# A nanobody against an arginine-rich face of a UPF0102 protein

Arginines are long, mobile and charged, and a surface that mixes them with small hydrophobic patches asks a binder to satisfy polar groups while still fitting closely. This was the problem posed by the UPF0102 protein HKN65_07290 from Gammaproteobacteria. All structures and binding effects described here came from prediction, with none measured in a laboratory.

Target sequence: MARRSTGAVGRRAERLACRYLEARGLRPVAQNFRRRGGEIDLLMLEDACLVVVEVRYRKSSAFIDPELTVDRHKQRRLVRTAALFLARHRHFAGHAMRFDVVSIEGHDKPRVRWIRDAFRPDDSKL

Starting nanobody: QVQLQESGGGLVQPGGSLRLSCAASGRTISDFILSWFRQAPGKEREFVATAILSRDIVFYADSVQGRFTVSRDNAKNTVYLQMNSLKPEDTAVYYCAILELGRDGEPPEYWGQGTQVTVSS

Predicted starting complex, target first:
């Protein structure tokens, strides 16, 4: 099961994910945005959409498919933290939100997988 | 300052329905994050649903997906949790909690006192 690394390995994976997405037209907005009860690895901007990126790292490749889904508890934490970010940065108030996963496997020749829209709201009409 | 009052709990048979209300006073909550949590005796509190009120979106816990629905009435400053197809496992004290958005510093968090839901035959 892919596990988030702390320290130098985790920061390297996040930098790689950021550069990978920049090369594909996204602009970085924030890294490691933390609030009580949640943390966002990367916040990127694609047009008028704020993209919340969860970065996952595995040291070695294996036969096993990586777990790229985001469980409900993590989804709640990401959404809550993103909403707190948007509220404090009013120039993004009109931006849509999207939640992506970037998985990095390996170290010397990393393989990057980008899952757009890894999860969506269960209901969008209140 | 915001005060929250939950209501609508009670005793219901399996398969039944209840609608919980979270009425807010003091401030309009249309720009808050509102969550429903529940806690059964001897268990940790678990999230049930989280609504981003400013964006009209909701996320549900897997255990209630498809059975519970969040809605709101802005004129009454109230958020609802419609609970259908209730199971004994849904027995708990249900709490609503809100986070005030757009404030400097630590976001204020407000909790209701809870309402008991008991699903038993």
């Amino acid at each position: 099961m892919a596990r988030r690394s702390t320290g130098a390995v985790g920061r390297r994976a996040e930098r790689l994910a950021c550069r990978y997405l920049e090369a594909r037209g996204l602009r970085p907005v924030a890294q490691n945005f933390r609030r009580r009860g949640g943390e966002i690895d990367l916040l990127m901007l694609e047009d008028a959409c704020l993209v919340v990126v969860e970065v996952r790292y595995r040291k070695s490749s294996a036969f096993i498919d990586p777990e790229l889904t985001v469980d409900r508890h993590k989804q709640r934490r990401l959404v809550r933290t993103a909403a707190l970010f948007l509220a404090r940065h009013r120039h993004f108030a009109g931006h849509a939100m999207r939640f992506d996963v970037v998985s990095i496997e390996g170290h010397d020749k990393p393989r990057v997988r980008w899952i757009r829209d890894a999860f969506r709201p269960d209901d969008s009409k209140l | 300052q915001v005060q929250l009052q939950e209501s609508g709990g009670g005793l219901v048979q399996p398969g039944g329905s209840l609608r919980l209300s979270c009425a807010a006073s003091g401030r309009t909550i249309s720009d808050f994050i509102l969550s429903w949590f529940r806690q059964a005796p001897g268990k940790e509190r678990e999230f049930v649903a989280t609504a981003i009120l400013s964006r009209d979106i909701v996320f549900y816990a897997d255990s209630v997906q498809g059975r519970f629905t969040v809605s709101r009435d802005n004129a009454k400053n109230t958020v609802y949790l419609q609970m259908n197809s209730l199971k004994p496992e849904d027995t708990a004290v249900y709490y609503c909690a809100i986070l005030e958005l757009g404030r400097d510093g630590e976001p204020p968090e407000y909790w209701g006192q809870g309402t008991q839901v008991t699903v038993s035959s």

Residues were numbered sequentially along each chain, without an antibody numbering scheme. The nanobody initially lay against the target helix running from Arg72 to Arg88, with CDR2 reaching the C-terminal tail and CDR3 near the helix's far end. Each variant was built on, and compared with, the working design, the best obtained up to that point.

## The CDR2 strand and the CDR3 loop

When Phe59 was changed to Leu, the binder was predicted to bind about equally well. The CDR2 phenylalanine had rested against target Val79 and Phe119 through Pro121, whereas leucine met Gln75 and Arg76 on the helix. Binder Leu99 gained contact with target Leu84, but binder Tyr60 lost its backbone hydrogen bond to Asp122. Gains and losses apparently balanced, and phenylalanine stayed.

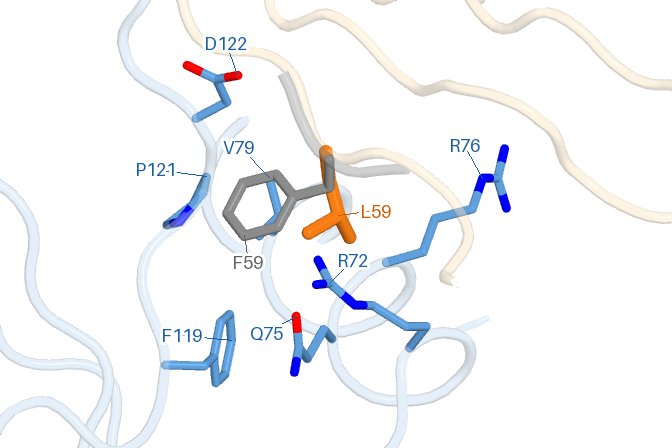
Phe59 to Leu near target Gln75, Arg76, Val79 and Phe119, with the old side chain gray, the new one orange and target residues blue. Dashes in these pictures mark polar contacts in a single prediction; the text goes by what most predictions agree on, which may be fewer bonds.

Gly105 to Asp, in CDR3, strengthened predicted binding. Glycine had only grazed target Arg88. Aspartate formed salt bridges with both Arg35 and Arg88 and a backbone hydrogen bond to Arg35, against which binder Glu106 now also settled. A carboxylate between two positive groups was the likely benefit, and this variant became the working design.

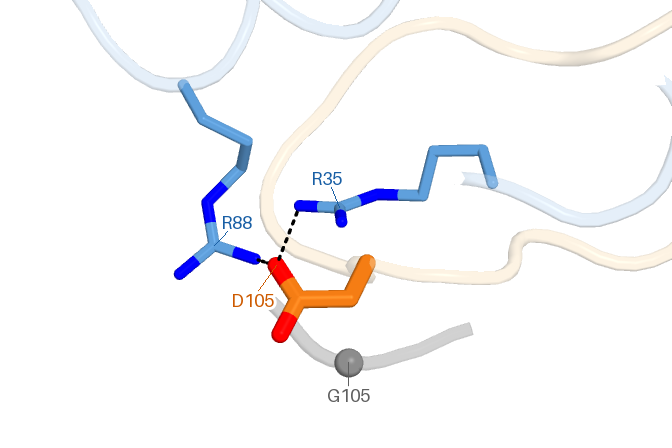
Gly105 to Asp with target Arg35 and Arg88.

For Gly102 to Glu, computed binding was far lower. This CDR3 glycine had lightly brushed target Ala87 and Arg88, and glutamate found no stable partner. Binder Arg103 lost its backbone hydrogen bond to Arg88, and Asp105 its salt bridge to Arg35, suggesting that the loop's shape depended on glycine's small size or flexibility.

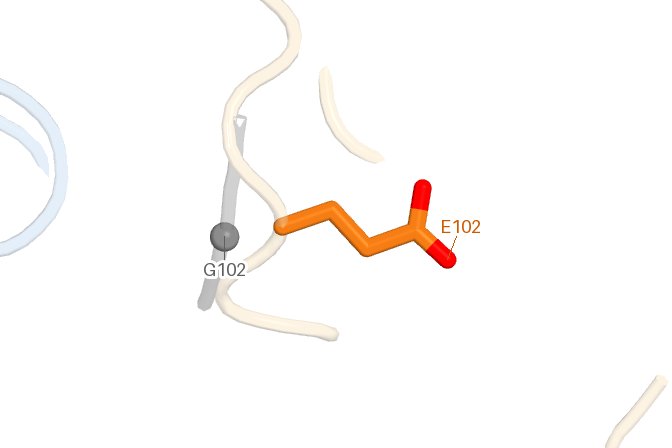
Gly102 to Glu, with no target residue near enough to be drawn.

## The tip of CDR2 and the body of CDR3

In the Arg55 to Asn variant, predicted recognition of the target was much poorer than in the working design. From CDR2, arginine had hydrogen-bonded to the backbone of target Phe92 and His95. The variant could not be placed reliably, so the explanation remained an inference: asparagine was probably too short to reach that loop.

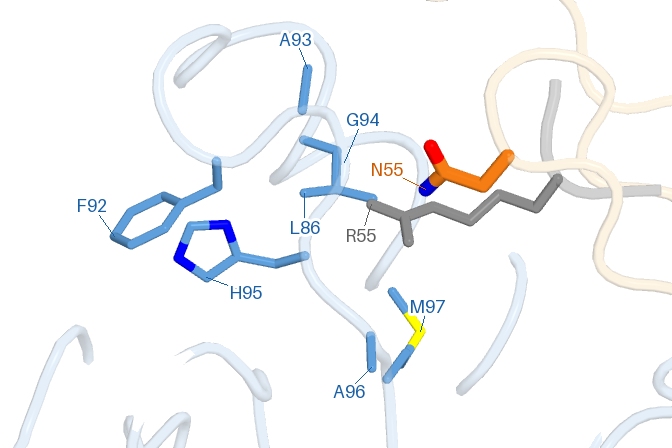
Arg55 to Asn beside the target segment from Phe92 to Met97.

With Pro107 changed to Arg, the binder was expected to bind far worse. The CDR3 proline had lain against target Leu84, while arginine held no lasting contact. Binder Glu109 gained a salt bridge to target Arg80, but Leu99 left that residue and Asp105 lost its backbone bond to Arg35. A flexible cation was presumably a poor substitute for a rigid, nonpolar ring.

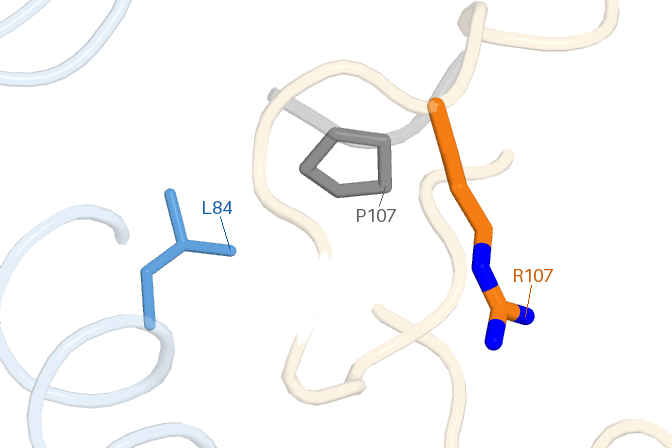
Pro107 to Arg with target Leu84.

Glu106 to Tyr weakened modelled binding. Tyrosine still leaned on target Arg35 and Arg36, but lacked glutamate's salt bridge to Arg36 and its hydrogen bond to that residue's backbone. The bond from binder Arg103 to target Arg88 also disappeared. Surface contact alone seemed unable to replace an acidic group.

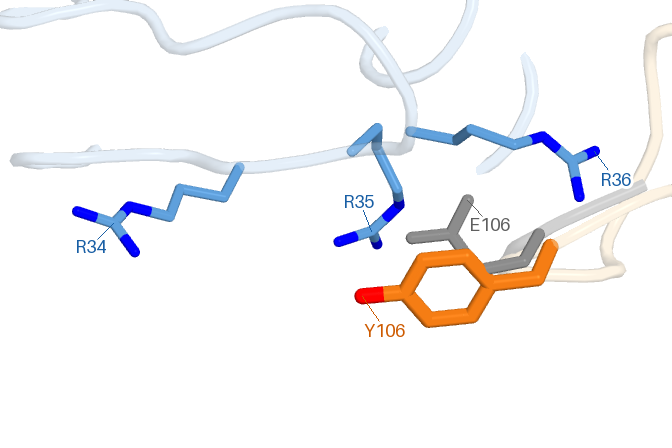
Glu106 to Tyr with target Arg34, Arg35 and Arg36.

For Asp104 to Glu, predicted binding was sharply lower. Aspartate had scarcely touched target Arg88, and the variant yielded no trustworthy binding arrangement. The contacts did not explain so large an effect from one added methylene.

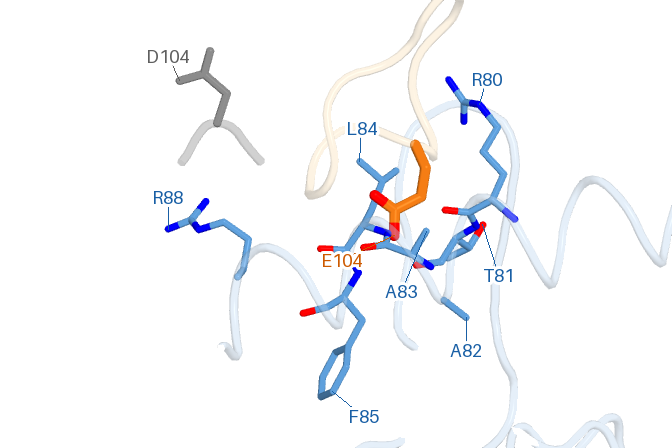
Asp104 to Glu, with the variant laid onto the earlier design's pose near target Leu84 and Arg88.

In the Arg103 to His variant, computed recognition was poorer than in the working design. The backbone hydrogen bond to target Arg88 gave way to a glancing contact. Binder Asp104 took up bonds to Arg35 and Arg88, while Asp105 lost its backbone bond to Arg35 and Leu101 left Ala83. The side chain therefore appeared to influence how the whole loop sat.

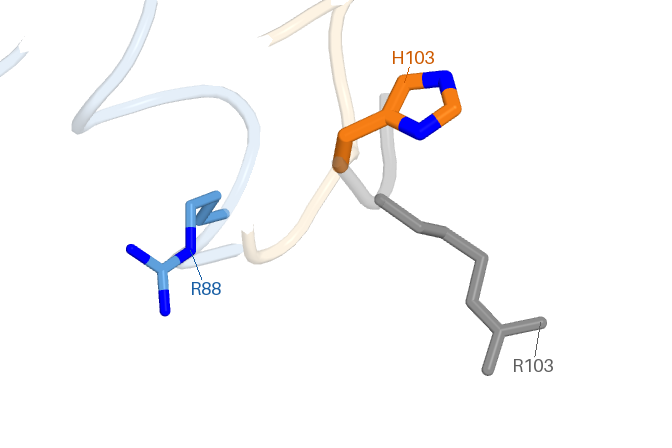
Arg103 to His with target Arg88.

## The central helix and its flanks

When Ser35 of CDR1 was changed to Tyr, the binder was predicted to bind far worse. Serine had hydrogen-bonded to target Arg76, which was also enclosed by binder Phe37, Phe47 and Thr50. No dependable pose emerged for the variant, plausibly because this crowded spot had no room for an aromatic ring.

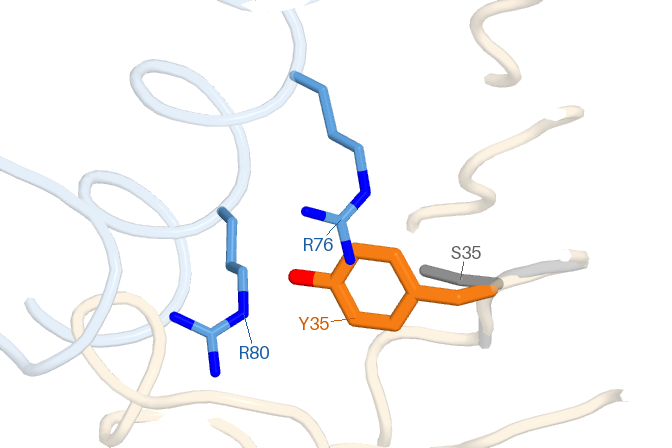
Ser35 to Tyr, with the variant laid onto the earlier design's pose beside target Arg76 and Arg80.

Ile57 to Met, in CDR2, strengthened predicted binding. Isoleucine had touched target Pro121, and methionine kept that contact while reaching Met97. Its longer, unbranched chain probably fitted this hydrophobic patch more fully. The replacement joined Asp105 in the working design.

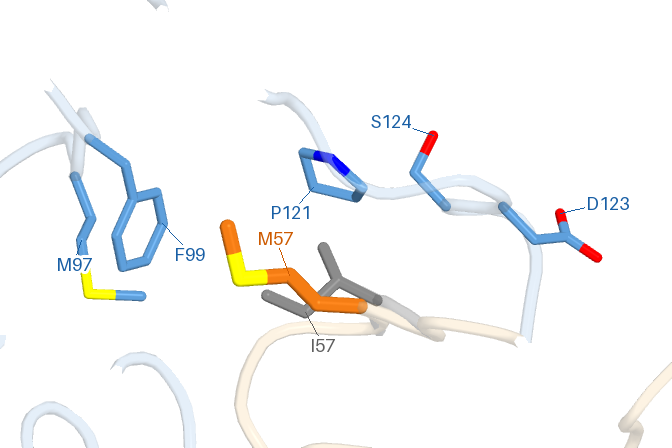
Ile57 to Met with target Met97, Phe99 and Pro121.

For Asp104 to Glu, now made alongside Met57, computed binding was again far lower. Where aspartate had skimmed target Arg88, glutamate formed a salt bridge with Arg35 and touched Leu84, but the nanobody shifted. Despite some new CDR2 contacts, binder Ile33 lost Arg80 and Ala83, and Phe37 lost Arg76. Together, the two attempts suggested that the longer acid was incompatible with the original seating.

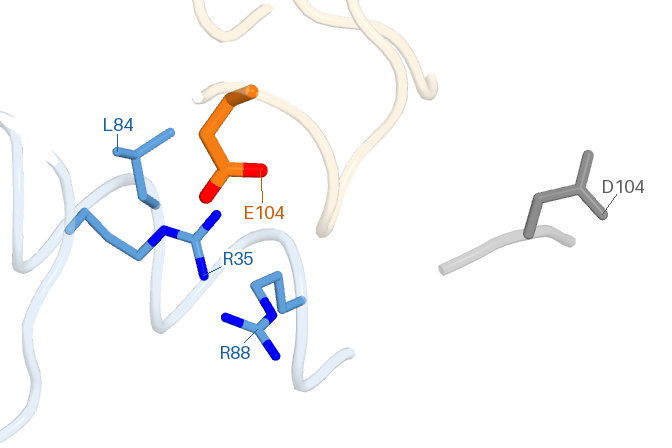
Asp104 to Glu, with the old binder laid onto the new pose near target Arg35, Leu84 and Arg88.

In the Leu101 to Trp variant, predicted recognition was much poorer than in the working design. The CDR3 leucine had covered target Ala83 and Leu84, whereas tryptophan lay farther along, against Leu86, Ala87 and Arg90. The bulky ring seemingly could not occupy the same shallow patch.

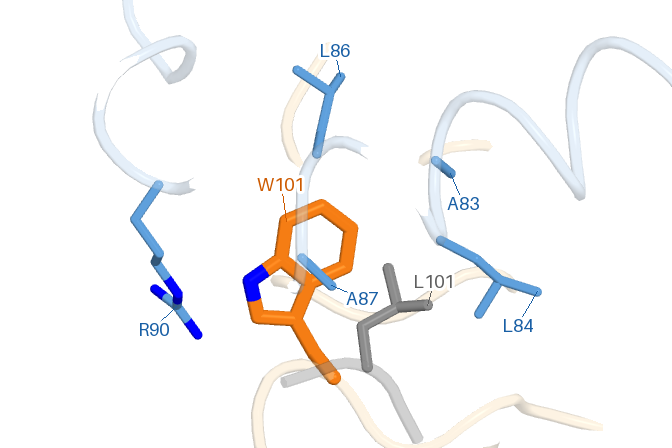
Leu101 to Trp with target Ala83, Leu84, Leu86, Ala87 and Arg90.

When Phe59 was changed to Leu in the design carrying Asp105 and Met57, the binder was predicted to bind better. Leucine again traded target Val79 and Phe119 through Pro121 for Gln75 and Arg76. Binder Gln65 gained a hydrogen bond to target Arg72 and Asp56 reached Lys125, while Val58 and Tyr60 lost backbone bonds to the tail. The contacts did not clearly show why a previously neutral replacement now helped, but it entered the working design.

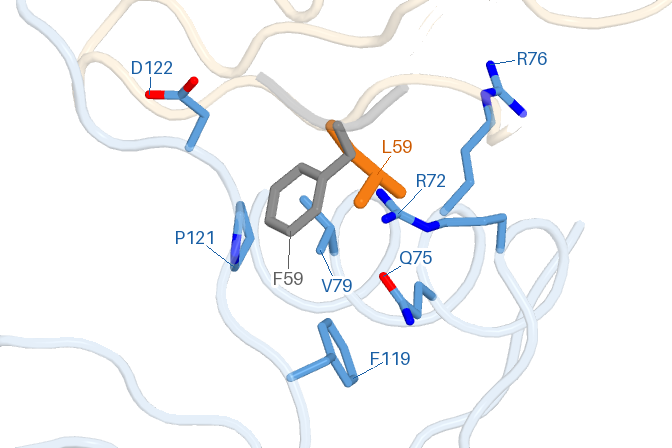
Phe59 to Leu with target Arg72, Gln75, Arg76, Val79 and Phe119.

Leu101 to Arg greatly weakened modelled binding. Of leucine's partners, target Ala83, Leu84 and Ala87, arginine retained only the last, and binder Asp105 lost its salt bridge to Arg88. As with tryptophan, abandoning Ala83 and Leu84 was the probable cost, perhaps compounded here by charge repulsion.

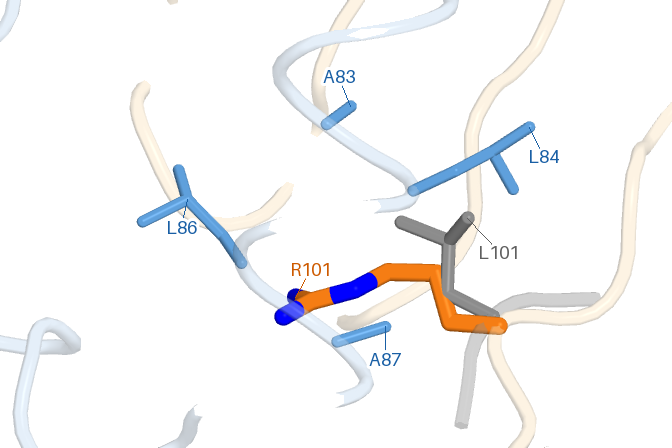
Leu101 to Arg with target Ala83, Leu84, Leu86 and Ala87.

## The rim of the site and the base of CDR2

For Glu106 to Asp, predicted binding was essentially steady. The shorter acid gave up contact with target Arg35 but kept the hydrogen bond to the backbone of Arg36 and added another through its own backbone. Given the tyrosine result, the carboxylate appeared to matter more than its reach. Glutamate was retained.

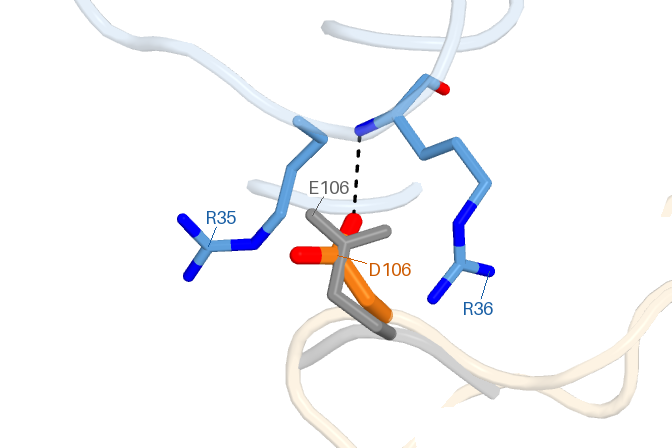
Glu106 to Asp with target Arg35 and Arg36.

In the Asp56 to Asn variant, computed recognition roughly equalled that of the working design. Aspartate had touched target Lys125 and Leu126, and asparagine kept only Leu126, while binder Gln65 gained a hydrogen bond to Asp122. The charge at this CDR2 position seemed dispensable, though the replacement was not adopted.

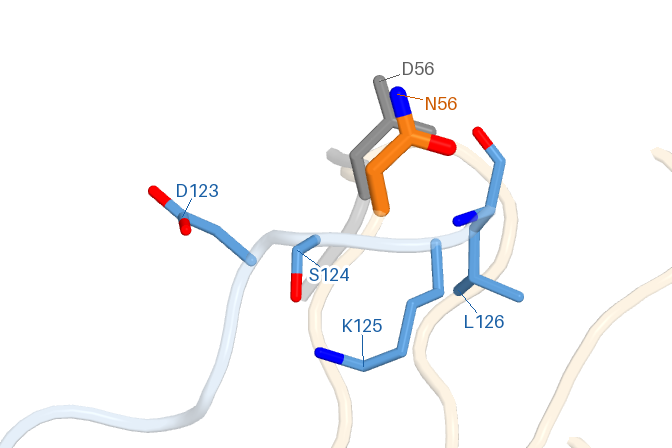
Asp56 to Asn with target Lys125 and Leu126.

With Arg55 changed to Tyr, the binder was expected to bind worse. Tyrosine preserved the packing against target Leu86 and Met97 but lost the hydrogen bonds to the backbone of Ala93 and His95. That packing may explain why the penalty was milder than with asparagine, while full benefit seemed to need arginine's hydrogen-bond donors too.

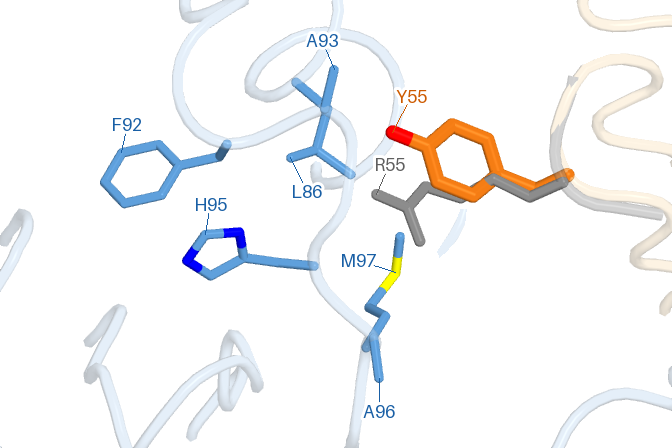
Arg55 to Tyr with target Leu86, Ala93, His95 and Met97.

Thr50 to Ile left predicted binding about unchanged. Target Arg76 lost its hydrogen bonds to both this CDR2 position and binder Ser35, but isoleucine lay against Arg76 and Arg80, and binder Asp56 gained a backbone bond to Ser124. These additions may have offset the loss. Threonine was kept.

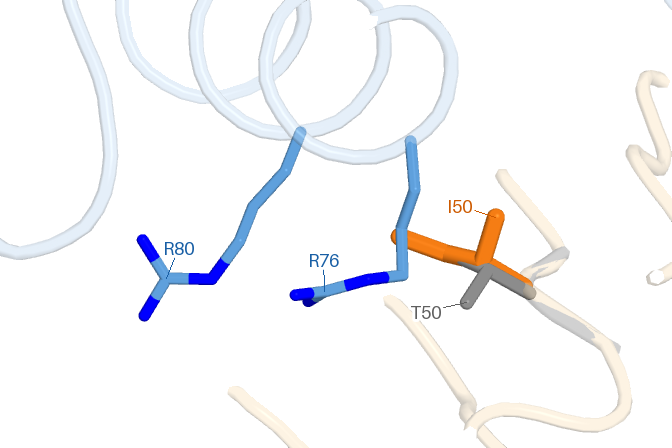
Thr50 to Ile with target Arg76 and Arg80.

## The interface as a whole

The best design carried Gly105 to Asp, Ile57 to Met and Phe59 to Leu. It was predicted to bind far better than the starting nanobody, through a confidently modelled interface.

Final nanobody: QVQLQESGGGLVQPGGSLRLSCAASGRTISDFILSWFRQAPGKEREFVATAILSRDMVLYADSVQGRFTVSRDNAKNTVYLQMNSLKPEDTAVYYCAILELGRDDEPPEYWGQGTQVTVSS

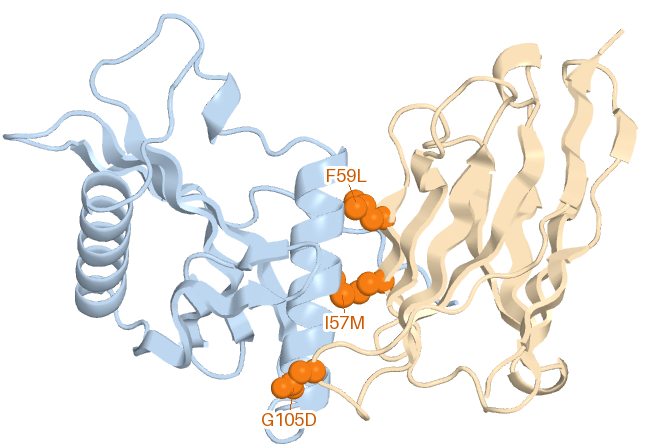
The final complex, with the target pale blue, the binder pale orange and side chains differing from the start as orange spheres.

The predictions favored acids at binder position 105, between target Arg35 and Arg88, and at 106, beside Arg36. They favored well-fitted nonpolar side chains elsewhere: Leu101 and Pro107 around target Leu84, Met57 against Met97 and Pro121, and, once the other two replacements were present, Leu59 against the helix. Binder Arg55 supplied both packing and hydrogen bonds to the target backbone, while small Ser35 suited the space around target Arg76. Positions 50 and 56 tolerated the similarly sized substitutes tried.

The predictions disfavored bulk at binder positions 35 and 101, arginine at 101 or 107, and the replacements tried at Gly102, Arg103 and Asp104, which probably shaped CDR3 despite their sparse contacts. Even on this arginine-rich surface, added negative charge was favored only where it reached a partner without unseating the loop.